# Designing a minibinder for a Pahexavirus tail assembly chaperone

A tryptophan on an accessible strand marks this site on the Pahexavirus tail assembly chaperone, beside helices bearing leucines, alanines and tyrosines. All structures and binding effects here are computed rather than measured.

Target sequence: MTDNTDDDRFTVTLKYGGDYAAPWTVIRGDTADQVKKAIIDLLGGLKDETVSKDWDLATLIASAAILLQDRYDKAAKDYVNKIANQENDIIIDRINKATSKAQLADLLKQYKKIITSNSDVSEVFRTKRNSLTR

Starting minibinder, 72 residues: SLRRLRVMYEAFRDIAEALAANLPDLKVRVEFEVRLIPGDDPDDDLIELTMTLRFSNGVEYTFVPRAPAPAN

Co-folded model of the target and the binder:
């Protein structure tokens, strides 16, 4: 049994995607059993309910690669949606803080695409504009 | 663009957090490394973010997102 160097350690590399920029994950441990357990622990953290400690290493590797790719794709999509929603919320807050129609005209110039194309932001803008007497 | 790099980092941060929560009895040390991976020309350059979790039982997980390098 070897330890204390990267050359002597058991290593599993999970690459999820075929292109040059695809992400990957490396798992290292002192023994093959430790790496097998590390993969089981990773799948458990990702809430894979089907994982068994009785699966062989090849099955665990394939399952981890598939699940990591699915989780990465889902997280990237959810993050993009979260950022878009945060931007809309910022614009709505600025509209609601406006105290004059001139300020709203400036916001319309600054955020024309979002104010004219997003129904929620458009409604807030029109409602605020109608509430201002100046 | 920086948006793709941020997306990749955030996705891997979420995975690392879920893994650490599944191992509450282990101490973890988190290390980061950023590398520029040169391509055949500058338009093919990549930025590589390496996140390594070193657990107190000796197990290491290294997550390696890559993205096209930002243009200046």
């Amino acid at each position: 049994m070897t330890d204390n160097t990267d050359d002597d350690r058991f290593t599993v590399t999970l690459k999820y995607g075929g292109d040059y920029a695809a992400p990957w994950t490396v798992i290292r441990g002192d023994t093959a059993d430790q790496v097998k357990k590390a993969i089981i622990d990773l799948l458990g953290g990702l809430k894979d309910e089907t994982v068994s400690k009785d699966w062989d290493l090849a099955t665990l590797i394939a399952s981890a690669a598939i699940l990591l790719q699915d989780r990465y794709d889902k997280a990237a999509k959810d993050y993009v949606n979260k950022i878009a929603n945060q931007e809309n919320d910022i614009i709505i807050d600025r509209i609601n803080k406006a105290t004059s129609k001139a300020q709203l005209a400036d916001l319309l110039k600054q955020y024309k695409k979002i104010i004219t194309s997003n129904s929620d932001v458009s409604e807030v803008f029109r409602t605020k504009r109608n509430s201002l007497t100046r | 663009s920086l948006r793709r790099l941020r997306v990749m980092y955030e996705a891997f941060r979420d995975i690392a957090e879920a893994l650490a929560a599944n191992l509450p009895d282990l101490k973890v040390r988190v290390e980061f490394e950023v590398r520029l991976i040169p391509g055949d020309d500058p338009d093919d350059d990549l930025i590589e973010l390496t996140m390594t979790l070193r657990f107190s039982n000796g197990v290491e997980y290294t997550f390696v997102p890559r993205a096209p390098a930002p243009a200046n």

The binder's third strand pairs with the target strand running from Trp24 to Arg28, while its first helix lies against the target's helices. Each round mutates the current lead, the best binder so far.

## Round 1: Phe12→Pro/Phe63→Tyr

The binder's helical Phe12 touches target Tyr16 and Tyr72, and its third-strand Phe63 meets target Thr25. True or false: these mutations weaken predicted binding?

True, and greatly, so the starting design stays. The variant cannot be placed reliably. Proline may disrupt the helix, though the tyrosine could also contribute.

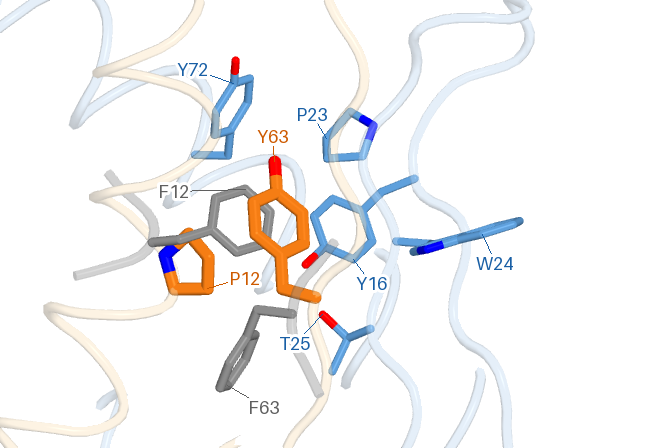
Phe12→Pro/Phe63→Tyr laid onto the earlier pose, with old side chains gray, new ones orange, and target residues, including Tyr16, Thr25 and Tyr72, blue. These views use one predicted model apiece and draw its polar contacts as dashes; the description keeps to bonds found in a majority of the models.

## Round 2: Ile47→Tyr/Thr62→Val

The binder's second-strand Ile47 has no stable contact, while its Thr62 pairs backbones with target Val26. What verdict describes the predicted effect on binding?

Improvement. This becomes the current lead. Tyr47 stays unengaged and Val62 keeps the pairing. Elsewhere, binder Asp14 gains a salt bridge to target Arg71. Valine suits strands, but neither mutation can be credited separately.

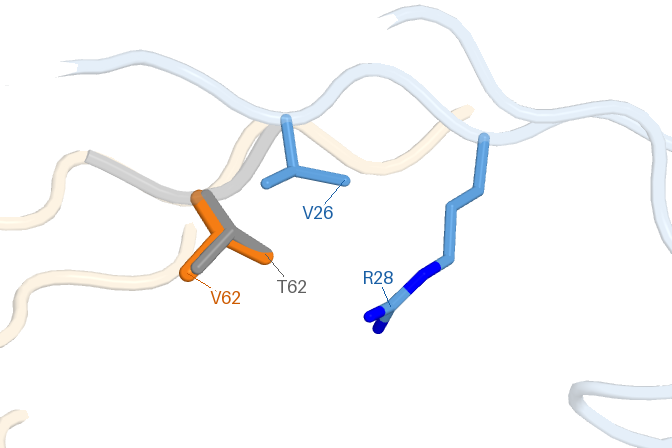
Thr62→Val beside target Val26 and Arg28.

## Round 3: Leu23→Met/Phe63→Tyr/Pro68→His

The binder's loop residue Leu23 touches target Asp41, and its third-strand Phe63 and Pro68 touch target Thr25 and Trp24, respectively. Would these mutations strengthen the modelled grip?

No, they weaken it sharply and are discarded. No dependable placement emerges to explain why. Tyr63 recurs from round 1, making it a suspect.

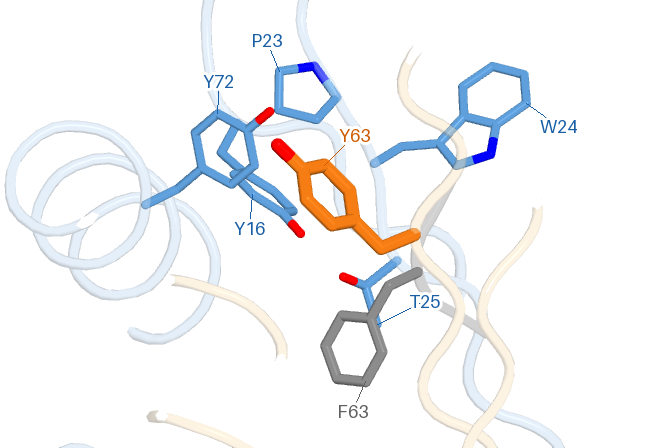
Phe63→Tyr laid onto the earlier pose near target Tyr16, Trp24 and Thr25.

## Round 4: Arg4→Gln/Asp14→Ser/Pro65→Gly

In the binder's helix, Arg4 has no regular partner, while Asp14 forms a salt bridge with target Arg71 and touches Ala75. Its third-strand Pro65 grazes target Ala21 through Pro23. Is predicted binding increased, decreased or unchanged?

Greatly increased, making this the current lead. Gln4 is unengaged, Ser14 only brushes target Arg71 and Ala75, and Gly65 grazes target Pro23. These contacts do not explain the gain, though glycine might relieve strain in the strand.

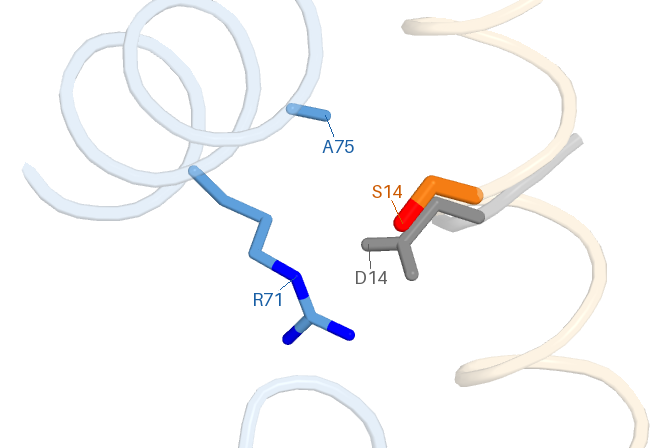
Asp14→Ser beside target Arg71 and Ala75.

## Round 5: Arg29→Glu/Ala71→Asp

Neither the binder's first-strand Arg29 nor its loop residue Ala71 holds the target. Would dropping this variant mean missing a better predicted binder?

No, it fares about the same, and the lead stays. Both new acids also lack lasting contacts, probably explaining the indifference.

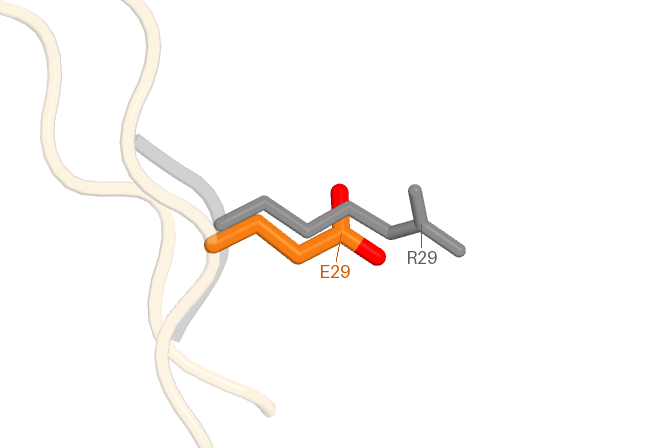
Arg29→Glu, with no target residue close enough to draw.

## Round 6: Tyr9→Arg/Leu19→Ile/Glu48→Gln

In the binder's helix, Tyr9 is unengaged and Leu19 meets target Leu42. Its second-strand Glu48 grazes target Trp24. Does this variant gain or lose predicted affinity?

Neither appreciably, so the lead stands. All three replacements behave like their predecessors, with isoleucine apparently an adequate hydrophobic partner for target Leu42.

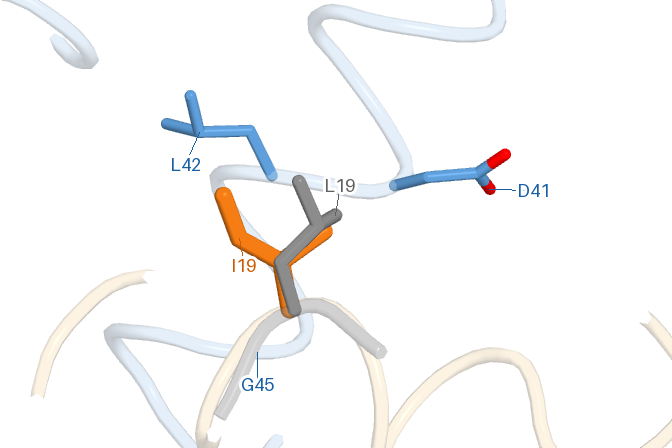
Leu19→Ile beside target Asp41, Leu42 and Gly45.

## Round 7: Glu10→Val/Tyr61→Trp

The binder's helical Glu10 rests against target Tyr79. Its third-strand Tyr61 touches target Ile27 and Ala38, hydrogen bonding to the latter's backbone. True or false: the variant is predicted to bind less well than the current lead?

True, and it is set aside. Val10 keeps its contact. Trp61 additionally reaches target Thr25 and Leu42 but loses the hydrogen bond, and the helix loses contact with target Tyr16, Leu68 and Ala76. The larger ring may nudge the helix out of place.

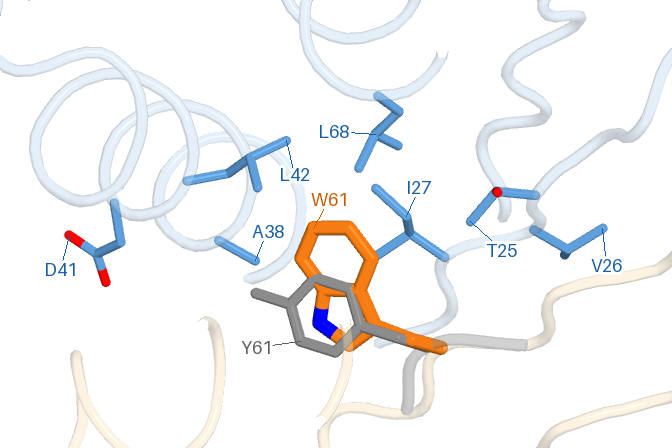
Tyr61→Trp among target Thr25, Ile27, Ala38 and Leu42.

## Round 8: Ser14→Asp/Val62→Thr/Gly65→Pro

Binder Ser14 brushes target Arg71 and Ala75, Val62 pairs with target Val26, and Gly65 grazes target Pro23. What does restoring the starting residues do to predicted binding?

Decline. The drop is large, and the lead stays. Asp14 finds no stable partner, while Thr62 and Pro65 preserve their predecessors' contacts. Since binder Gln4 remains, round 4's gain probably owes more to Ser14, Gly65 or both.

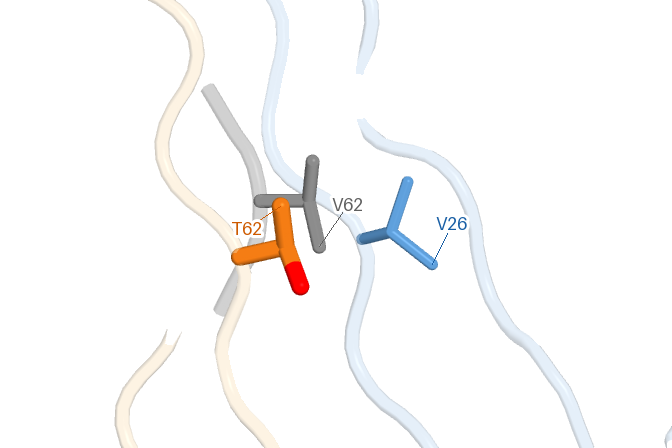
Val62→Thr opposite target Val26.

## Round 9: Arg29→Glu/Ala67→Val

The binder's Arg29 and third-strand Ala67 lack persistent target contacts. Would these mutations tighten the predicted grip?

No, it stays roughly where it was, and the lead is kept. Neither replacement engages the target, so the new charge and bulk probably have little to act on.

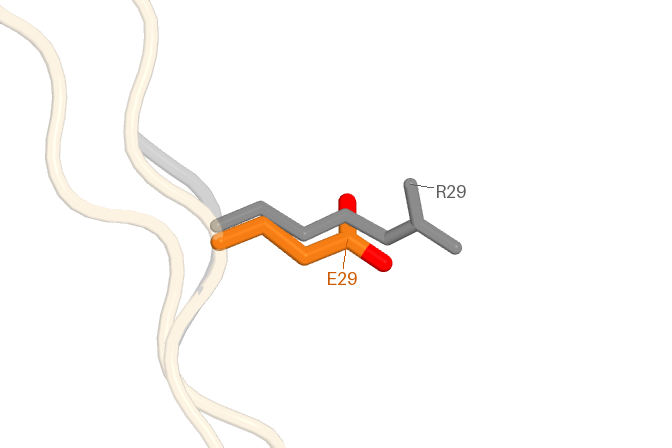
Arg29→Glu, with no target residue in drawing range.

## Round 10: Ala11→Val/Ala18→Leu/Gly58→Leu

In the binder's helix, Ala11 nestles against target Tyr72, Ala75 and Ala76, while Ala18 skims target Gly45, Leu46 and Arg71. Its third-strand Gly58 makes a backbone hydrogen bond to target Arg9. Does computed binding rise, fall or hold?

It falls, leaving the lead in place. The replacements keep those contacts, but binder Val7 loses target Val80, and binder Phe12 loses target Tyr16 and Pro23. Added bulk may tilt the helix.

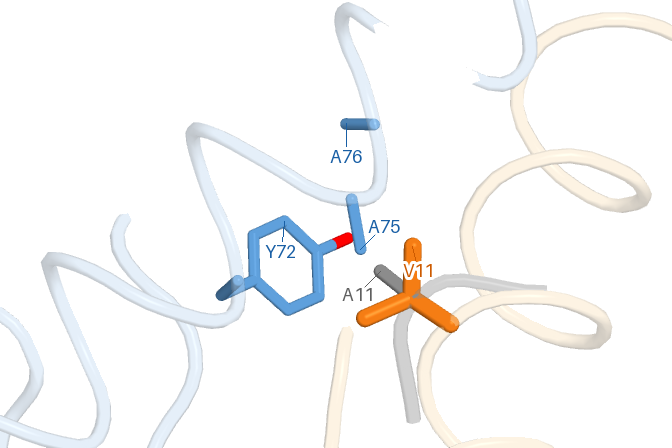
Ala11→Val against target Tyr72, Ala75 and Ala76.

## Round 11: Arg3→Tyr/Ala18→Leu/Leu23→Ala

The binder's helical Arg3 forms a salt bridge with target Glu87. Its Ala18 skims the patch around target Leu46, and its Leu23 touches target Asp41. Would skipping this variant sacrifice a better binder?

No, predicted binding declines, so it is dropped. Tyr3 merely grazes target Val80 and Ile83, Leu18 settles against target Leu46, and Ala23 disengages. The lost salt bridge and loop contact may matter, as may Leu18, which round 10 shares.

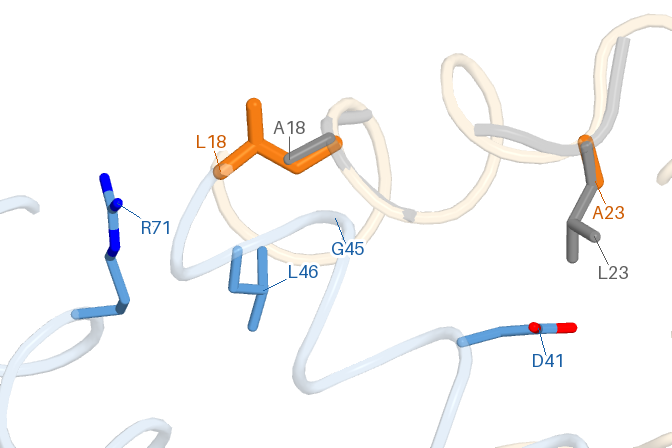
Ala18→Leu/Leu23→Ala near target Asp41, Gly45, Leu46 and Arg71.

## Round 12: Arg3→Thr/Glu60→Ala/Val64→Ala

Salt bridges link binder Arg3 to target Glu87, and binder Glu60 to target Arg9 and Arg28. Along the third strand, Glu60 and Val64 also pair with and lean on target Arg28 and Trp24, respectively. Is predicted affinity gained or lost?

Neither; it is roughly conserved, and the lead stands. The salt bridges vanish, but both alanines keep the backbone pairing, and Ala64 still touches target Trp24. The pairing seems more important than these charges.

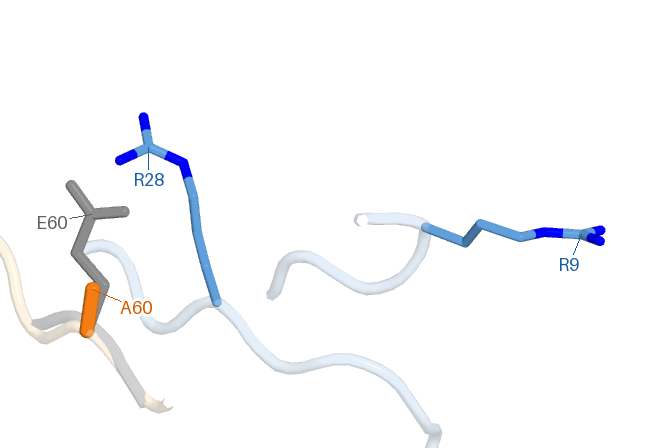
Glu60→Ala beside target Arg9 and Arg28.

## Round 13: Glu10→Leu/Phe63→Tyr

Binder Glu10 lies against target Tyr79, and binder Phe63 against target Thr25. True or false: with these mutations, modelled binding falls short of the current lead's?

True, so the lead remains. Both contacts survive, but the helix loses touch with target Ala76 and Val80 at binder positions 11 and 7. Every variant carrying Tyr63 fares worse, suggesting its hydroxyl fits poorly, although none isolates it.

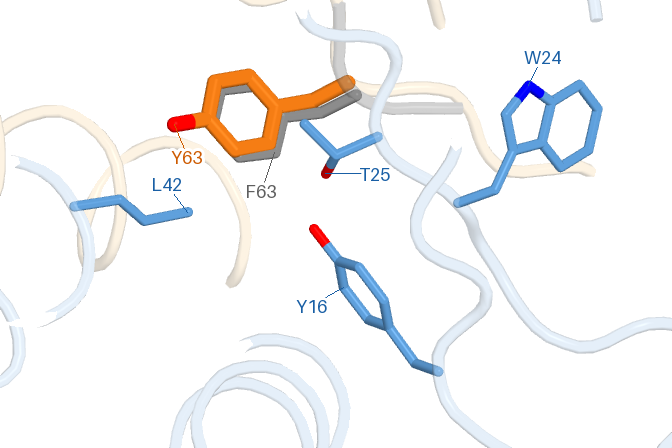
Phe63→Tyr among target Tyr16, Trp24, Thr25 and Leu42.

## Round 14: Ile15→Leu/Val59→Ile/Val62→Thr

The binder's helical Ile15 contacts target Leu46, Leu68, Arg71 and Tyr72. Its third-strand Val59 touches target Gln34, and Val62 pairs with target Val26. Which word best sums up the predicted binding change?

None. The lead is retained. Leu15 trades the target leucines for Tyr16, Ile59 adds target Ala38, and Thr62 keeps the pairing. These conservative swaps appear tolerated, or offset one another.

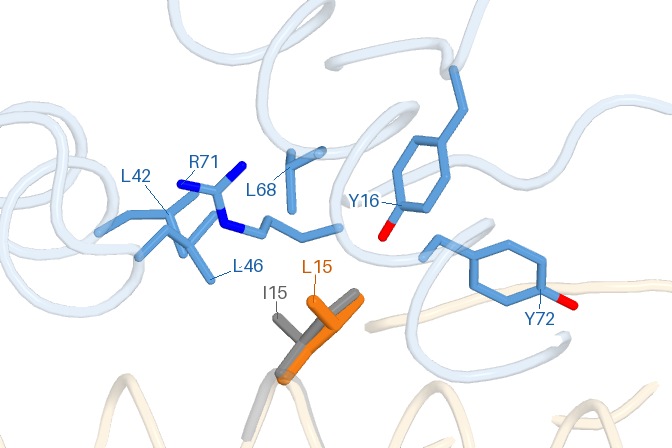
Ile15→Leu among target Tyr16, Leu46, Leu68, Arg71 and Tyr72.

## Round 15: Ala18→Pro/Val62→Thr/Ala71→Asp

The binder's Ala18 skims the patch around target Gly45, its Val62 pairs with target Val26, and its Ala71 is unengaged. Would these mutations strengthen the expected hold?

No, it hardly moves, and the lead stays. Pro18 rests on target Gly45, Thr62 remains paired, and Asp71 finds no partner. Proline may be tolerable this late in the helix.

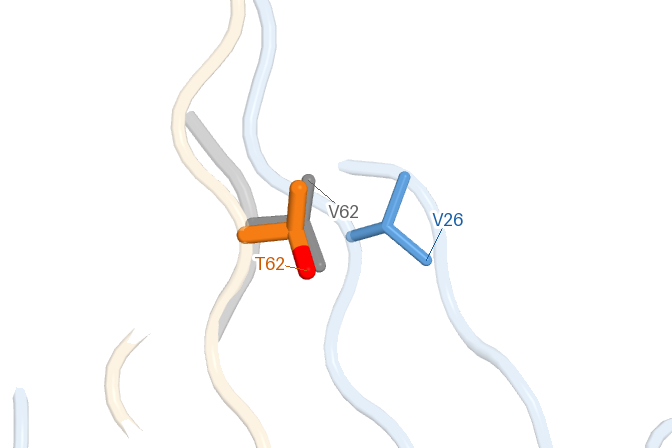
Val62→Thr alongside target Val26.

## Round 16: Phe32→Glu/Phe63→His/Ala71→Asp

The binder's first-strand Phe32 and loop residue Ala71 lack stable contacts, while its Phe63 meets target Thr25. Is computed binding increased, decreased or unchanged?

Essentially unchanged, so the lead holds. Both acids stay unengaged, and His63 touches and hydrogen bonds to target Thr25. Any difficulty with tyrosine here may therefore reflect length more than polarity.

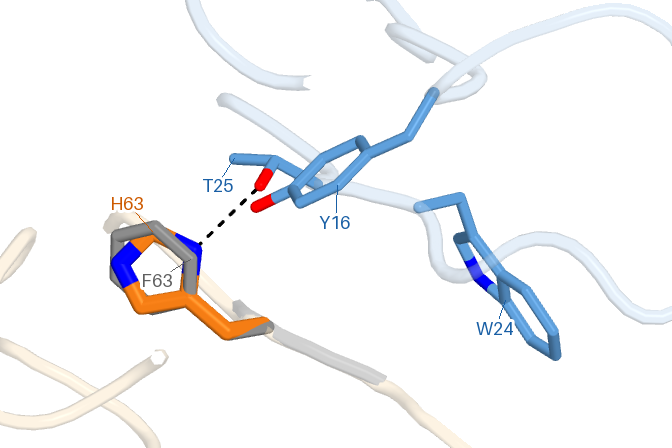
Phe63→His near target Tyr16, Trp24 and Thr25.

## Round 17: Val7→Ile/Ala11→Asn/Leu19→Asp

Along the binder's helix, Val7 meets target Ala76, Tyr79 and Val80; Ala11 meets target Tyr72, Ala75 and Ala76; and Leu19 meets target Leu42. Would omitting this variant mean missing a better binder?

No, predicted binding drops steeply, and it is discarded. No trustworthy bound arrangement emerges. Burying polar asparagine and charged aspartate against a hydrophobic surface is probably costly.

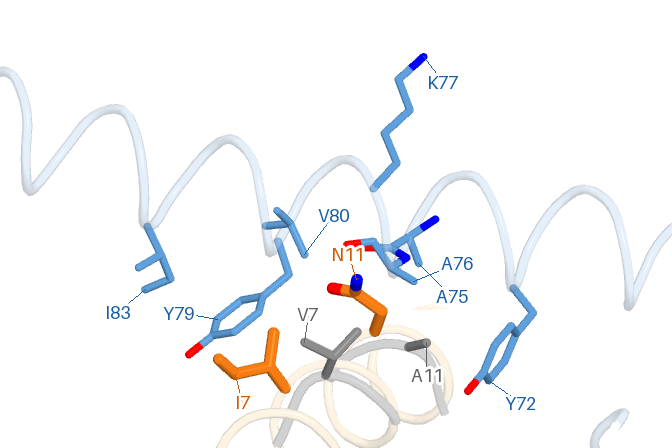
Val7→Ile/Ala11→Asn laid onto the earlier pose near target Tyr72, Ala76, Tyr79 and Val80.

## Round 18: Arg29→Glu/Pro38→Glu

The binder's Arg29 and loop residue Pro38 make no lasting target contact. Does this variant gain or lose modelled affinity?

Neither to any real degree, and the lead is unchanged. Both glutamates stay off the interface, where added charge again seems to matter little.

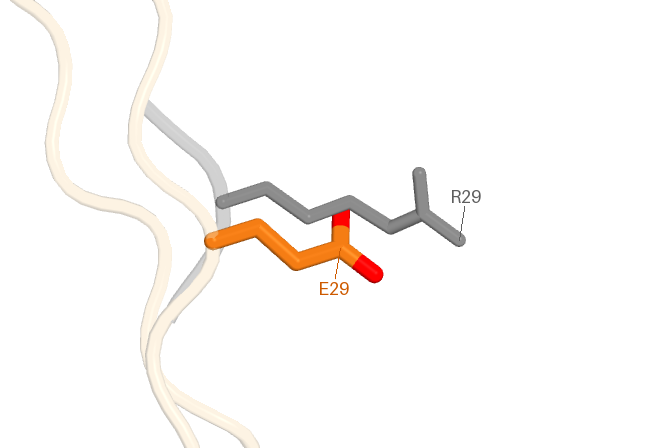
Arg29→Glu, with no target residue near enough to show.

## What this target wants

The best design comes from round 4. It carries Arg4→Gln/Asp14→Ser/Ile47→Tyr/Thr62→Val/Pro65→Gly, has a confidently modelled interface, and is predicted to bind far better than the start.

Final sequence: SLRQLRVMYEAFRSIAEALAANLPDLKVRVEFEVRLIPGDDPDDDLYELTMTLRFSNGVEYVFVGRAPAPAN

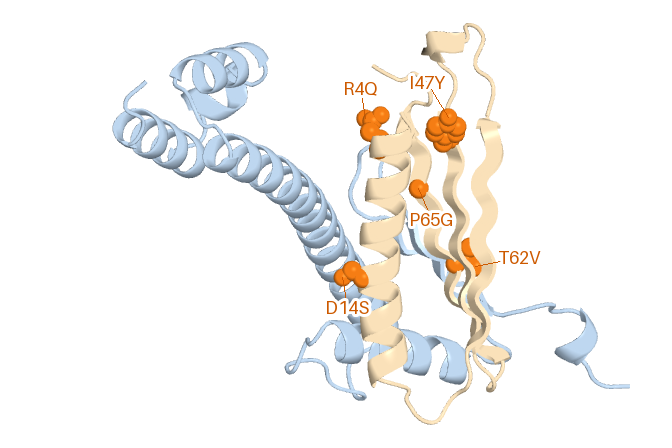
The final complex, with the target pale blue, the binder pale orange, and side chains that differ from the start as orange spheres.

The predictions favor a close-fitting hydrophobic helix face: binder Val7, a small Ala11, aromatic Phe12, and leucine or isoleucine at 15 and 19, followed by Leu23 in the loop. They also favor a strand whose backbone at positions 60, 62 and 64 pairs with target Arg28, Val26 and Trp24. That binder strand suits tyrosine at 61, valine or threonine at 62, and phenylalanine or histidine at 63. Binder Ser14 and Gly65 are best kept together, while the salt bridges from positions 3 and 60 appear dispensable.

The predictions disfavor binder variants with proline at 12, polar residues at 11 and 19, valine at 11, leucine at 18, tryptophan at 61 or tyrosine at 63. Because every round combines mutations, each single-position preference remains an inference.